# Fitting a helical minibinder to a Butyrivibrio deacetylase

How can two helices grip a surface where acidic side chains lie among exposed nonpolar groups, and loops offer backbone atoms for hydrogen bonding? A binder must cover the greasy patches without leaving buried polar groups unpaired. Here a 72-residue minibinder faces that problem on a PgdA/CDA1-family peptidoglycan/xylan/chitin deacetylase from Butyrivibrio.

Target sequence, possibly one domain of the protein: MGKKIALTFDDGPSTVTTPKVLEKLKKYDIVASFFLIADNINDESEKIVKECIAHGCEICNHAKTHSHMQTFTADEVREEIEYTDRAIEKITGYKPRFFRPPYIDVSQTMYDTINLPFICGIHGEDWEDSILAKERAEMILSQACDGSIILMHDFTDNDETVKALDIVIPELLAQGYEFVNISDLFKDGGVEPTVHSGIVYSNIHDTEPREPLC

Starting binder: SREEEERKAAIFFKIVKRRVAKKIKKYKRLVKLFENTGSKKKKAKYKMQIEKTLYHLQMNYFRMKAVLKRLQ

In silico complex, binder last:
Amino acid sequence: MGKKIALTFDDGPSTVTTPKVLEKLKKYDIVASFFLIADNINDESEKIVKECIAHGCEICNHAKTHSHMQTFTADEVREEIEYTDRAIEKITGYKPRFFRPPYIDVSQTMYDTINLPFICGIHGEDWEDSILAKERAEMILSQACDGSIILMHDFTDNDETVKALDIVIPELLAQGYEFVNISDLFKDGGVEPTVHSGIVYSNIHDTEPREPLC
Amino acid sequence: SREEEERKAAIFFKIVKRRVAKKIKKYKRLVKLFENTGSKKKKAKYKMQIEKTLYHLQMNYFRMKAVLKRLQ
Repeated sequence: MGKKIALTFDDGPSTVTTPKVLEKLKKYDIVASFFLIADNINDESEKIVKECIAHGCEICNHAKTHSHMQTFTADEVREEIEYTDRAIEKITGYKPRFFRPPYIDVSQTMYDTINLPFICGIHGEDWEDSILAKERAEMILSQACDGSIILMHDFTDNDETVKALDIVIPELLAQGYEFVNISDLFKDGGVEPTVHSGIVYSNIHDTEPREPLC
Repeated sequence: SREEEERKAAIFFKIVKRRVAKKIKKYKRLVKLFENTGSKKKKAKYKMQIEKTLYHLQMNYFRMKAVLKRLQ
């Protein structure tokens, strides 16, 4: 019955930043979920992914090329997703259970074509160099509640996000949150994530579809 | 607690109000830059920056809506 939250990272694997994130996860004895770009997976970065798996982290799909997919045809969408699913399955032994669209760009074609639940998250705009660790953390903490999915990025040299973890994690632990992967967040909350519905989850209890821009 | 959730929401809305105001100012400046340049390369760059700024304003709308829903 305690509060639960999922910490997640986009745009990895990075041989520079992802190990620093994993170091923080080990420090606080928590797990997270990583949304990988298939084009970032190579012989070196795969070793880091395996270390995340060994720590108990979940691996999820962030497409192949990190392109704006809203203008893609169904075949292009399918290729982006299926390639990335296969690349991840080779490492984990299992297909990913969740997808986060690059840029959170969505289209009806994507909703119709992709057979995975869509994930967004609460964030502190950690892609903006001018927003430093304290403010990134403050924004996340002001939004966090039971069932929240936290969206951060582990692309190369995103050190302010790594620093922000030393604020976000201990504060949420002190508030009584348990950090779980996304699969367990939905399972423990008694929610079956929908597919093809247009819902892009920032909290497991979200029910409103996200309209495509175009 | 209810009081804690209300205090967190007040912090959130204060921060988001400031960020939205900054992004509106950025949008207006980028539109002026777009209109005042004759360079095809600069126009394309400013157009992309304008679109990204509008996207971030939309994201703030969804975030505010989600926080308001939790206060019900």

All structures and binding outcomes here are computed, and none was measured experimentally.

Each variant is made from, and compared with, the incumbent, meaning the best design so far. Target residues are always labelled as such; all others belong to the binder.

## I11→N/V16→M

What happens when helix 1 takes asparagine at 11 and methionine at 16?

Result: Predicted binding is weaker, and the starting design stays. I11 rests against target S142 and V16 against target M139, but the variant cannot be placed reliably. A polar amide or a longer side chain may fit these contacts poorly, though neither replacement is tested alone.

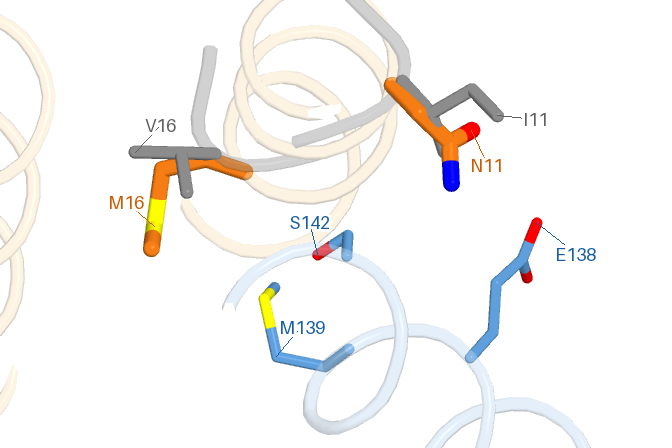
I11→N/V16→M near target E138, M139 and S142, with old side chains gray, new ones orange and target residues blue. Only one of the repeated predictions is pictured each time, with dashes for its possible hydrogen bonds; the description keeps to bonds found in a majority of the models.

## R19→V/F62→Y

How does valine at 19 fare alongside tyrosine at 62?

Result: The pair is predicted to be tolerated, without gain, and is not kept. V19 lacks arginine's salt bridges to target E125 and E135 but still touches target E125 and M139. On helix 2, Y62 trades contact with target R210 for a hydrogen bond to the backbone of target E211. The effects may be small or may cancel.

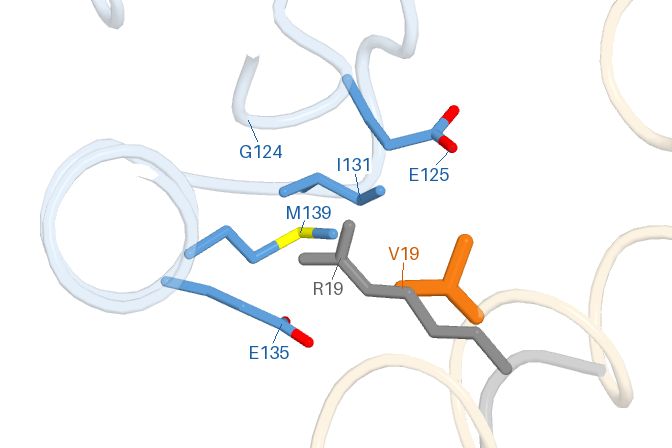
R19→V beside target G124, E125, I131, E135 and M139.

## H56→Y/R70→V

What follows from a larger ring at 56 and a short nonpolar group at 70?

Result: The modelled interface deteriorates, so the incumbent stands. H56 lies against target W127 and hydrogen-bonds to it, while R70 bonds to the backbone of target Q143 and touches target C145. The variant's position is uncertain. Valine cannot supply arginine's side-chain hydrogen bond, but tyrosine's bulk could also matter.

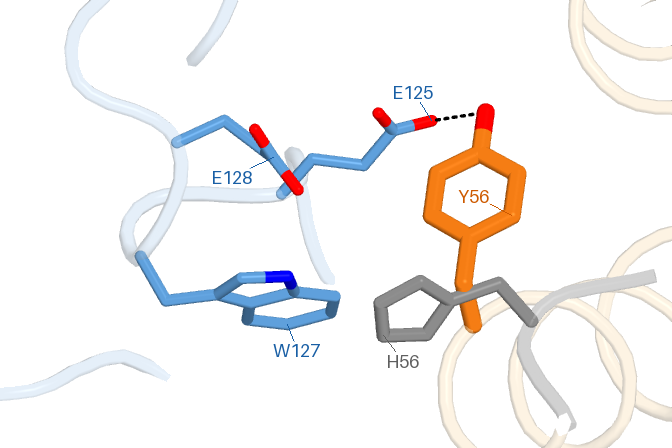
H56→Y with target E125, W127 and E128.

## E51→H

Does exchanging glutamate for histidine at 51 matter?

Result: The replacement is predicted to be advantageous and is carried forward. E51 has no stable partner, and H51 only grazes target L213. Elsewhere, I11, Y55 and M59 gain contacts with target E138, L213 and H123 respectively, while R19 loses its packing against target E135. Removing a negative charge near an acidic surface may help, but the direct contacts explain little.

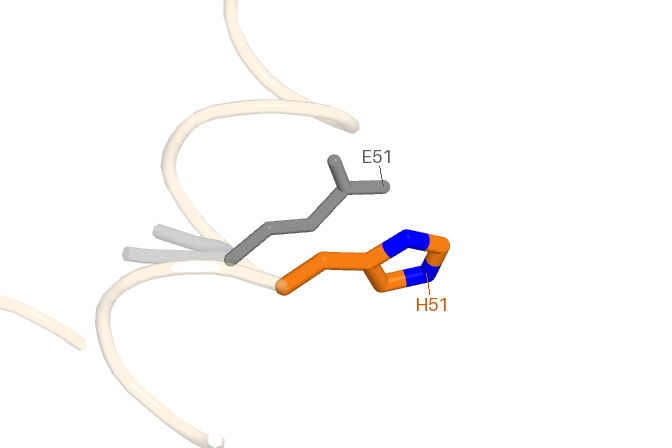
E51→H, with no target residue near enough to draw.

## R18→T/R19→E

What if two adjacent arginines become threonine and glutamate?

Result: Predicted binding is far weaker, and the variant is dropped. In the incumbent, R18 forms a salt bridge with target E135, and R19 with target E125 and E135. No dependable arrangement emerges for the variant. Repulsion between E19 and those carboxylates is a plausible cause, although T18 may contribute.

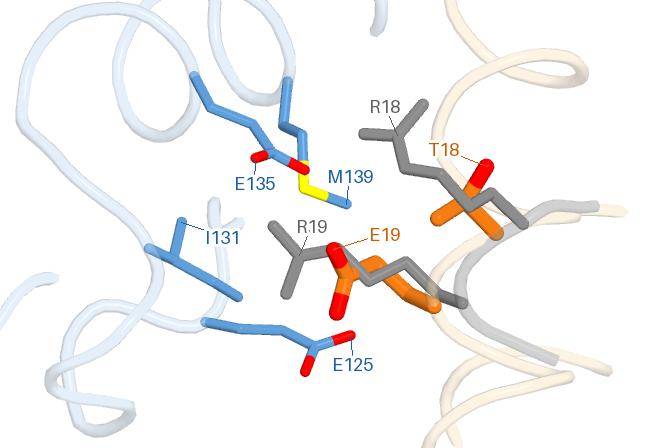
R18→T/R19→E near target E125, I131, E135 and M139.

## R18→M/R70→L

How does the binder respond when an arginine on each helix turns nonpolar?

Result: This pair is predicted to be severely damaging and is not kept. The variant has no trustworthy placement. Methionine cannot reproduce R18's salt bridge to target E135, nor leucine R70's hydrogen bonds to the backbone of target S142 and Q143. Both variants lacking R70 fare worse, which suggests a role for it without isolating one.

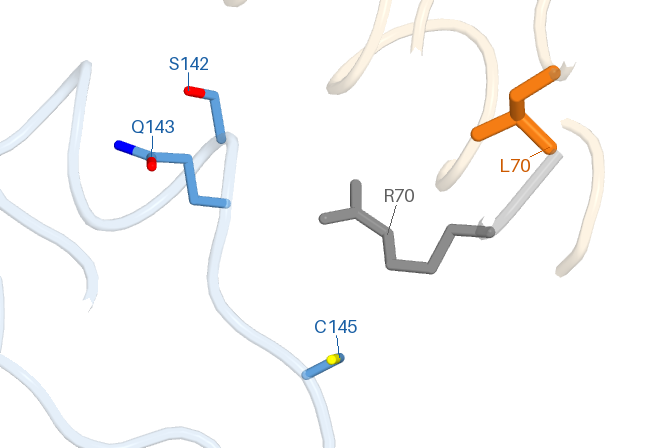
R70→L, laid onto the earlier design's pose, with target S142, Q143 and C145.

## Y55→L

What does leucine do in place of tyrosine at 55?

Result: The modelled interface improves greatly, and L55 joins the incumbent. Y55 touches target Y103 and L213 and hydrogen-bonds to the backbone of target Y103. L55 instead sits against target D105 and L213. Meanwhile H51 gains contact with target Q70 and D105, hydrogen-bonding to the latter. The smaller side chain may let this stretch of helix settle more snugly, outweighing the lost bond.

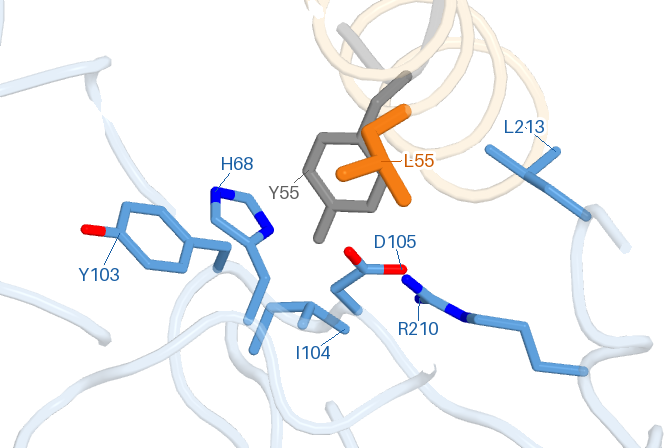
Y55→L among target H68, Y103, I104, D105, R210 and L213.

## F62→Y/R63→Q

What comes of pairing tyrosine at 62 with glutamine at 63?

Result: Predicted binding is stronger, and both replacements are carried forward. Y62 stays against target R210 and adds a hydrogen bond to the backbone of target E211. Q63 gives up arginine's salt bridge to target E125, keeps the backbone bond to target H123, and adds hydrogen bonds to target H123 and Q143. K23 now pairs with target E125. The rearranged polar network may explain the gain, but neither replacement earns sole credit.

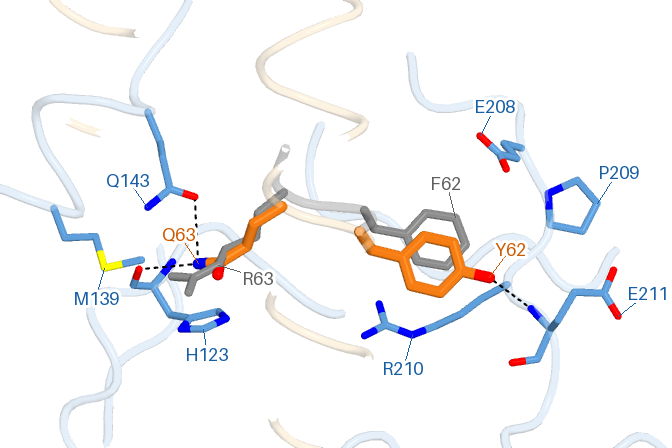
F62→Y/R63→Q with target H123, M139, Q143 and E208 through E211.

## K8→R/L55→Y

How does arginine at 8 combine with a return to tyrosine at 55?

Result: The combination is predicted to be damaging, so the incumbent remains. R8 keeps lysine's bond to the backbone of target A144 and adds others at target L141 and S142. Y55 hydrogen-bonds to target Q70 and D105. However, H51 loses its bond to target D105, and K52 and L54 lose contact with target Y103 and L213 respectively. Tyrosine probably disturbs its neighbours, consistent with the Y55→L outcome, though R8 may share responsibility.

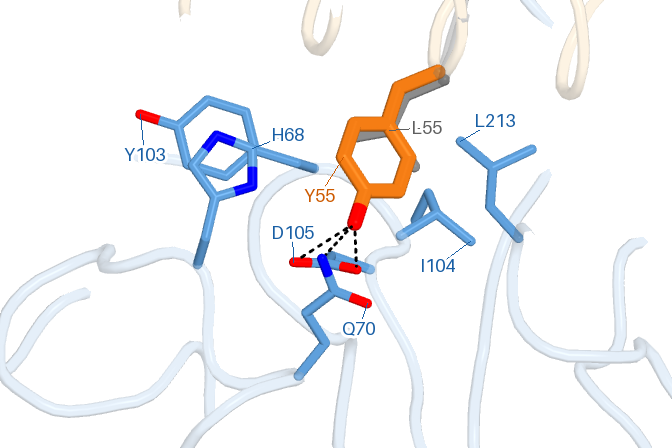
L55→Y among target H68, Q70, Y103, I104, D105 and L213.

## R18→K

Does the kind of positive side chain at 18 matter?

Result: Predicted binding is about the same, and R18 stays. Lysine keeps the charge but makes no lasting contact, so the salt bridge to target E135 appears dispensable.

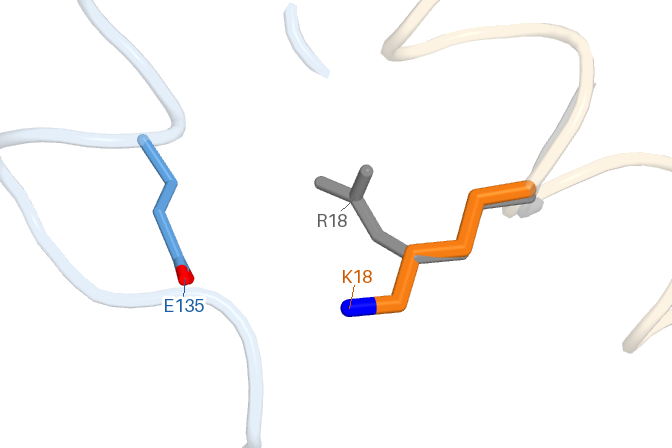
R18→K beside target E135.

## I15→F/H56→R

What is the effect of larger side chains at 15 and 56?

Result: The modelled interface holds level, and neither is adopted. F15 adds target E135 to isoleucine's contacts with target E138 and M139, while R56, like histidine, leans on target W127. I11 and V16 lose contact with target E138 and M139 respectively, perhaps offsetting any benefit.

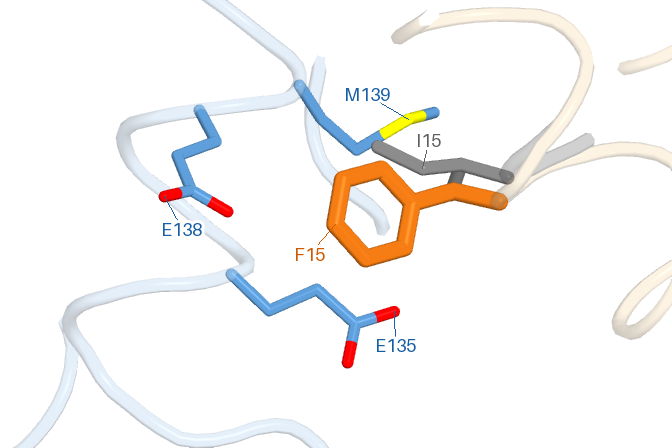
I15→F with target E135, E138 and M139.

## R19→H/M59→Y

How do rings fare at 19 and 59?

Result: Together they are predicted to be tolerated, leaving the incumbent in place. H19 makes hydrogen bonds to target E125 and E135 in place of salt bridges. Y59 retains methionine's contacts with target I104, H123 and W127 and bonds to the backbone of target Y103. F12 and V16, however, lose touch with target M139.

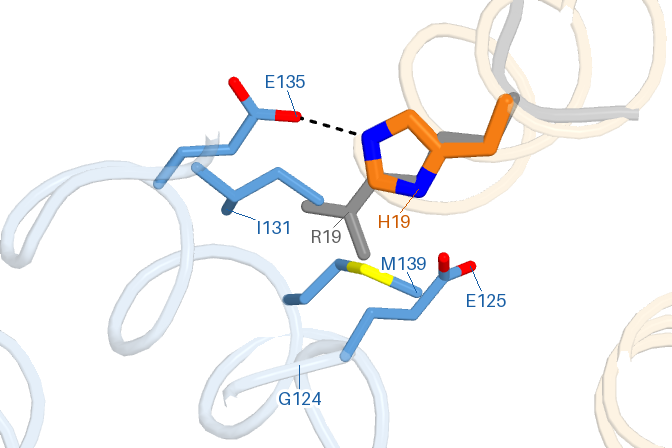
R19→H near target G124, E125, I131, E135 and M139.

## V20→I/K52→E

What happens with isoleucine at 20 and a charge reversal at 52?

Result: Predicted binding hardly moves, and the pair is not kept. Neither side chain at 20 steadily engages the target. E52 exchanges lysine's contact with target Y103 for contact and a hydrogen bond with target H68, apparently an even trade.

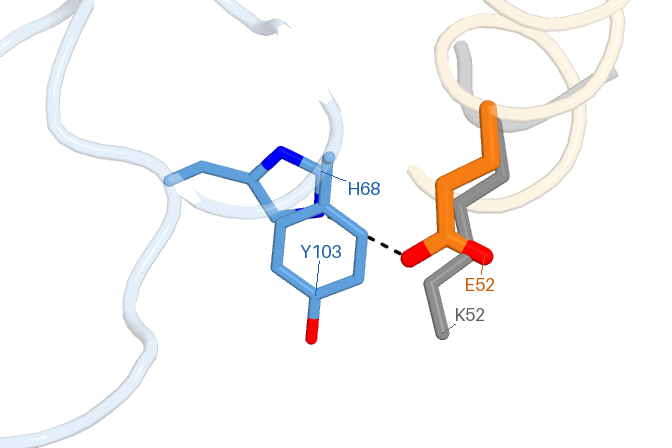
K52→E with target H68 and Y103.

## V67→N

What does a polar amide do at 67?

Result: It is predicted to be tolerated but is not adopted. V67 only brushes target Q143, and N67 is similarly peripheral to target S142 and Q143. R70 loses its backbone bond to target Q143 without evident cost.

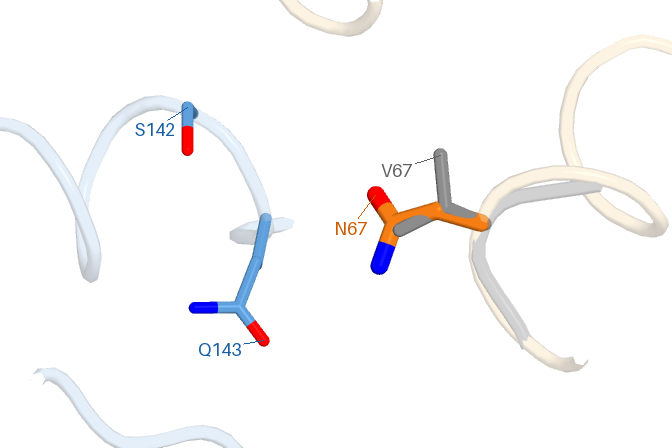
V67→N beside target S142 and Q143.

## R19→M

How does a long, uncharged side chain behave at 19?

Result: The modelled interface neither improves nor deteriorates, so R19 remains. M19 loses the salt bridges and the backbone bond to target G124, yet still covers target E125, I131 and M139. Positive charge therefore seems optional here.

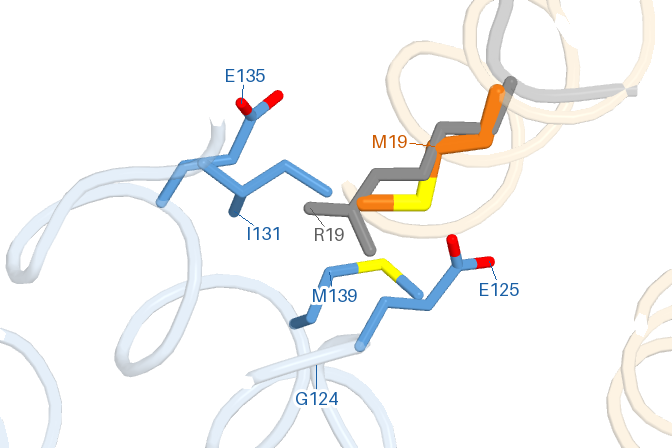
R19→M among target G124, E125, I131, E135 and M139.

## K52→E

What does the charge reversal at 52 do alone?

Result: Predicted binding is essentially unchanged, and K52 stays. Glutamate again turns from target Y103 to hydrogen-bond with target H68, suggesting that V20→I masks no substantial effect in the paired variant.

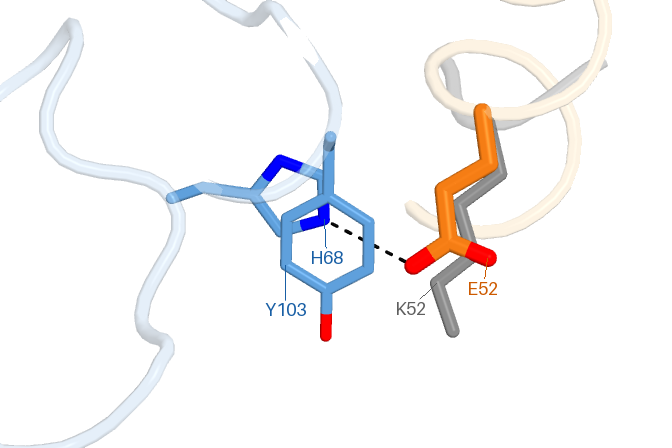
K52→E alone, near target H68 and Y103.

## What this target wants from a binder

The best design carries E51→H/Y55→L/F62→Y/R63→Q. Its interface is confidently modelled, and its predicted binding is far stronger than the starting binder's.

Final sequence: SREEEERKAAIFFKIVKRRVAKKIKKYKRLVKLFENTGSKKKKAKYKMQIHKTLLHLQMNYYQMKAVLKRLQ

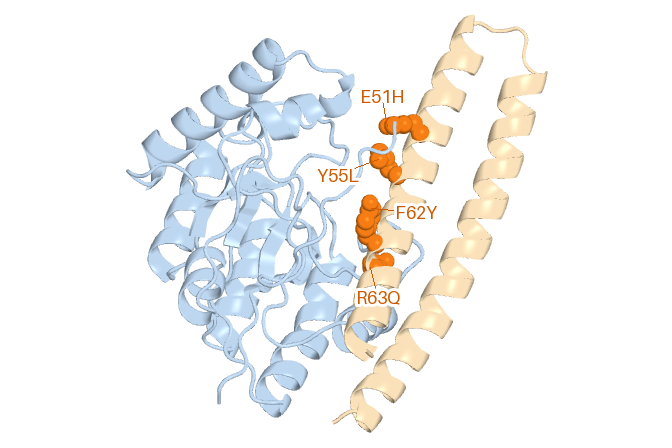
The final complex, with the target pale blue, the binder pale orange and side chains that differ from the start as orange spheres.

On helix 2, the predictions most clearly favor leucine over tyrosine at 55, against target D105 and L213, and histidine over glutamate at 51, beside target D105. They favor Y62 and Q63 as a pair, hydrogen-bonding to target E211, H123 and Q143. M59 covers target I104, H123 and W127, and R70 seems worth keeping as a long hydrogen-bond donor to the target backbone.

On helix 1, the favored design lays nonpolar I11, F12, I15 and V16 around target M139 and S142. Position 19 accepts positive or neutral side chains, just as 52 on the other helix accepts either charge.

The predictions caution against glutamate at 19, asparagine at 11 and nonpolar residues at 70, although each warning comes from paired replacements. They also favor judging a replacement by its effect on its neighbours, since added hydrogen bonds can accompany weaker predicted binding.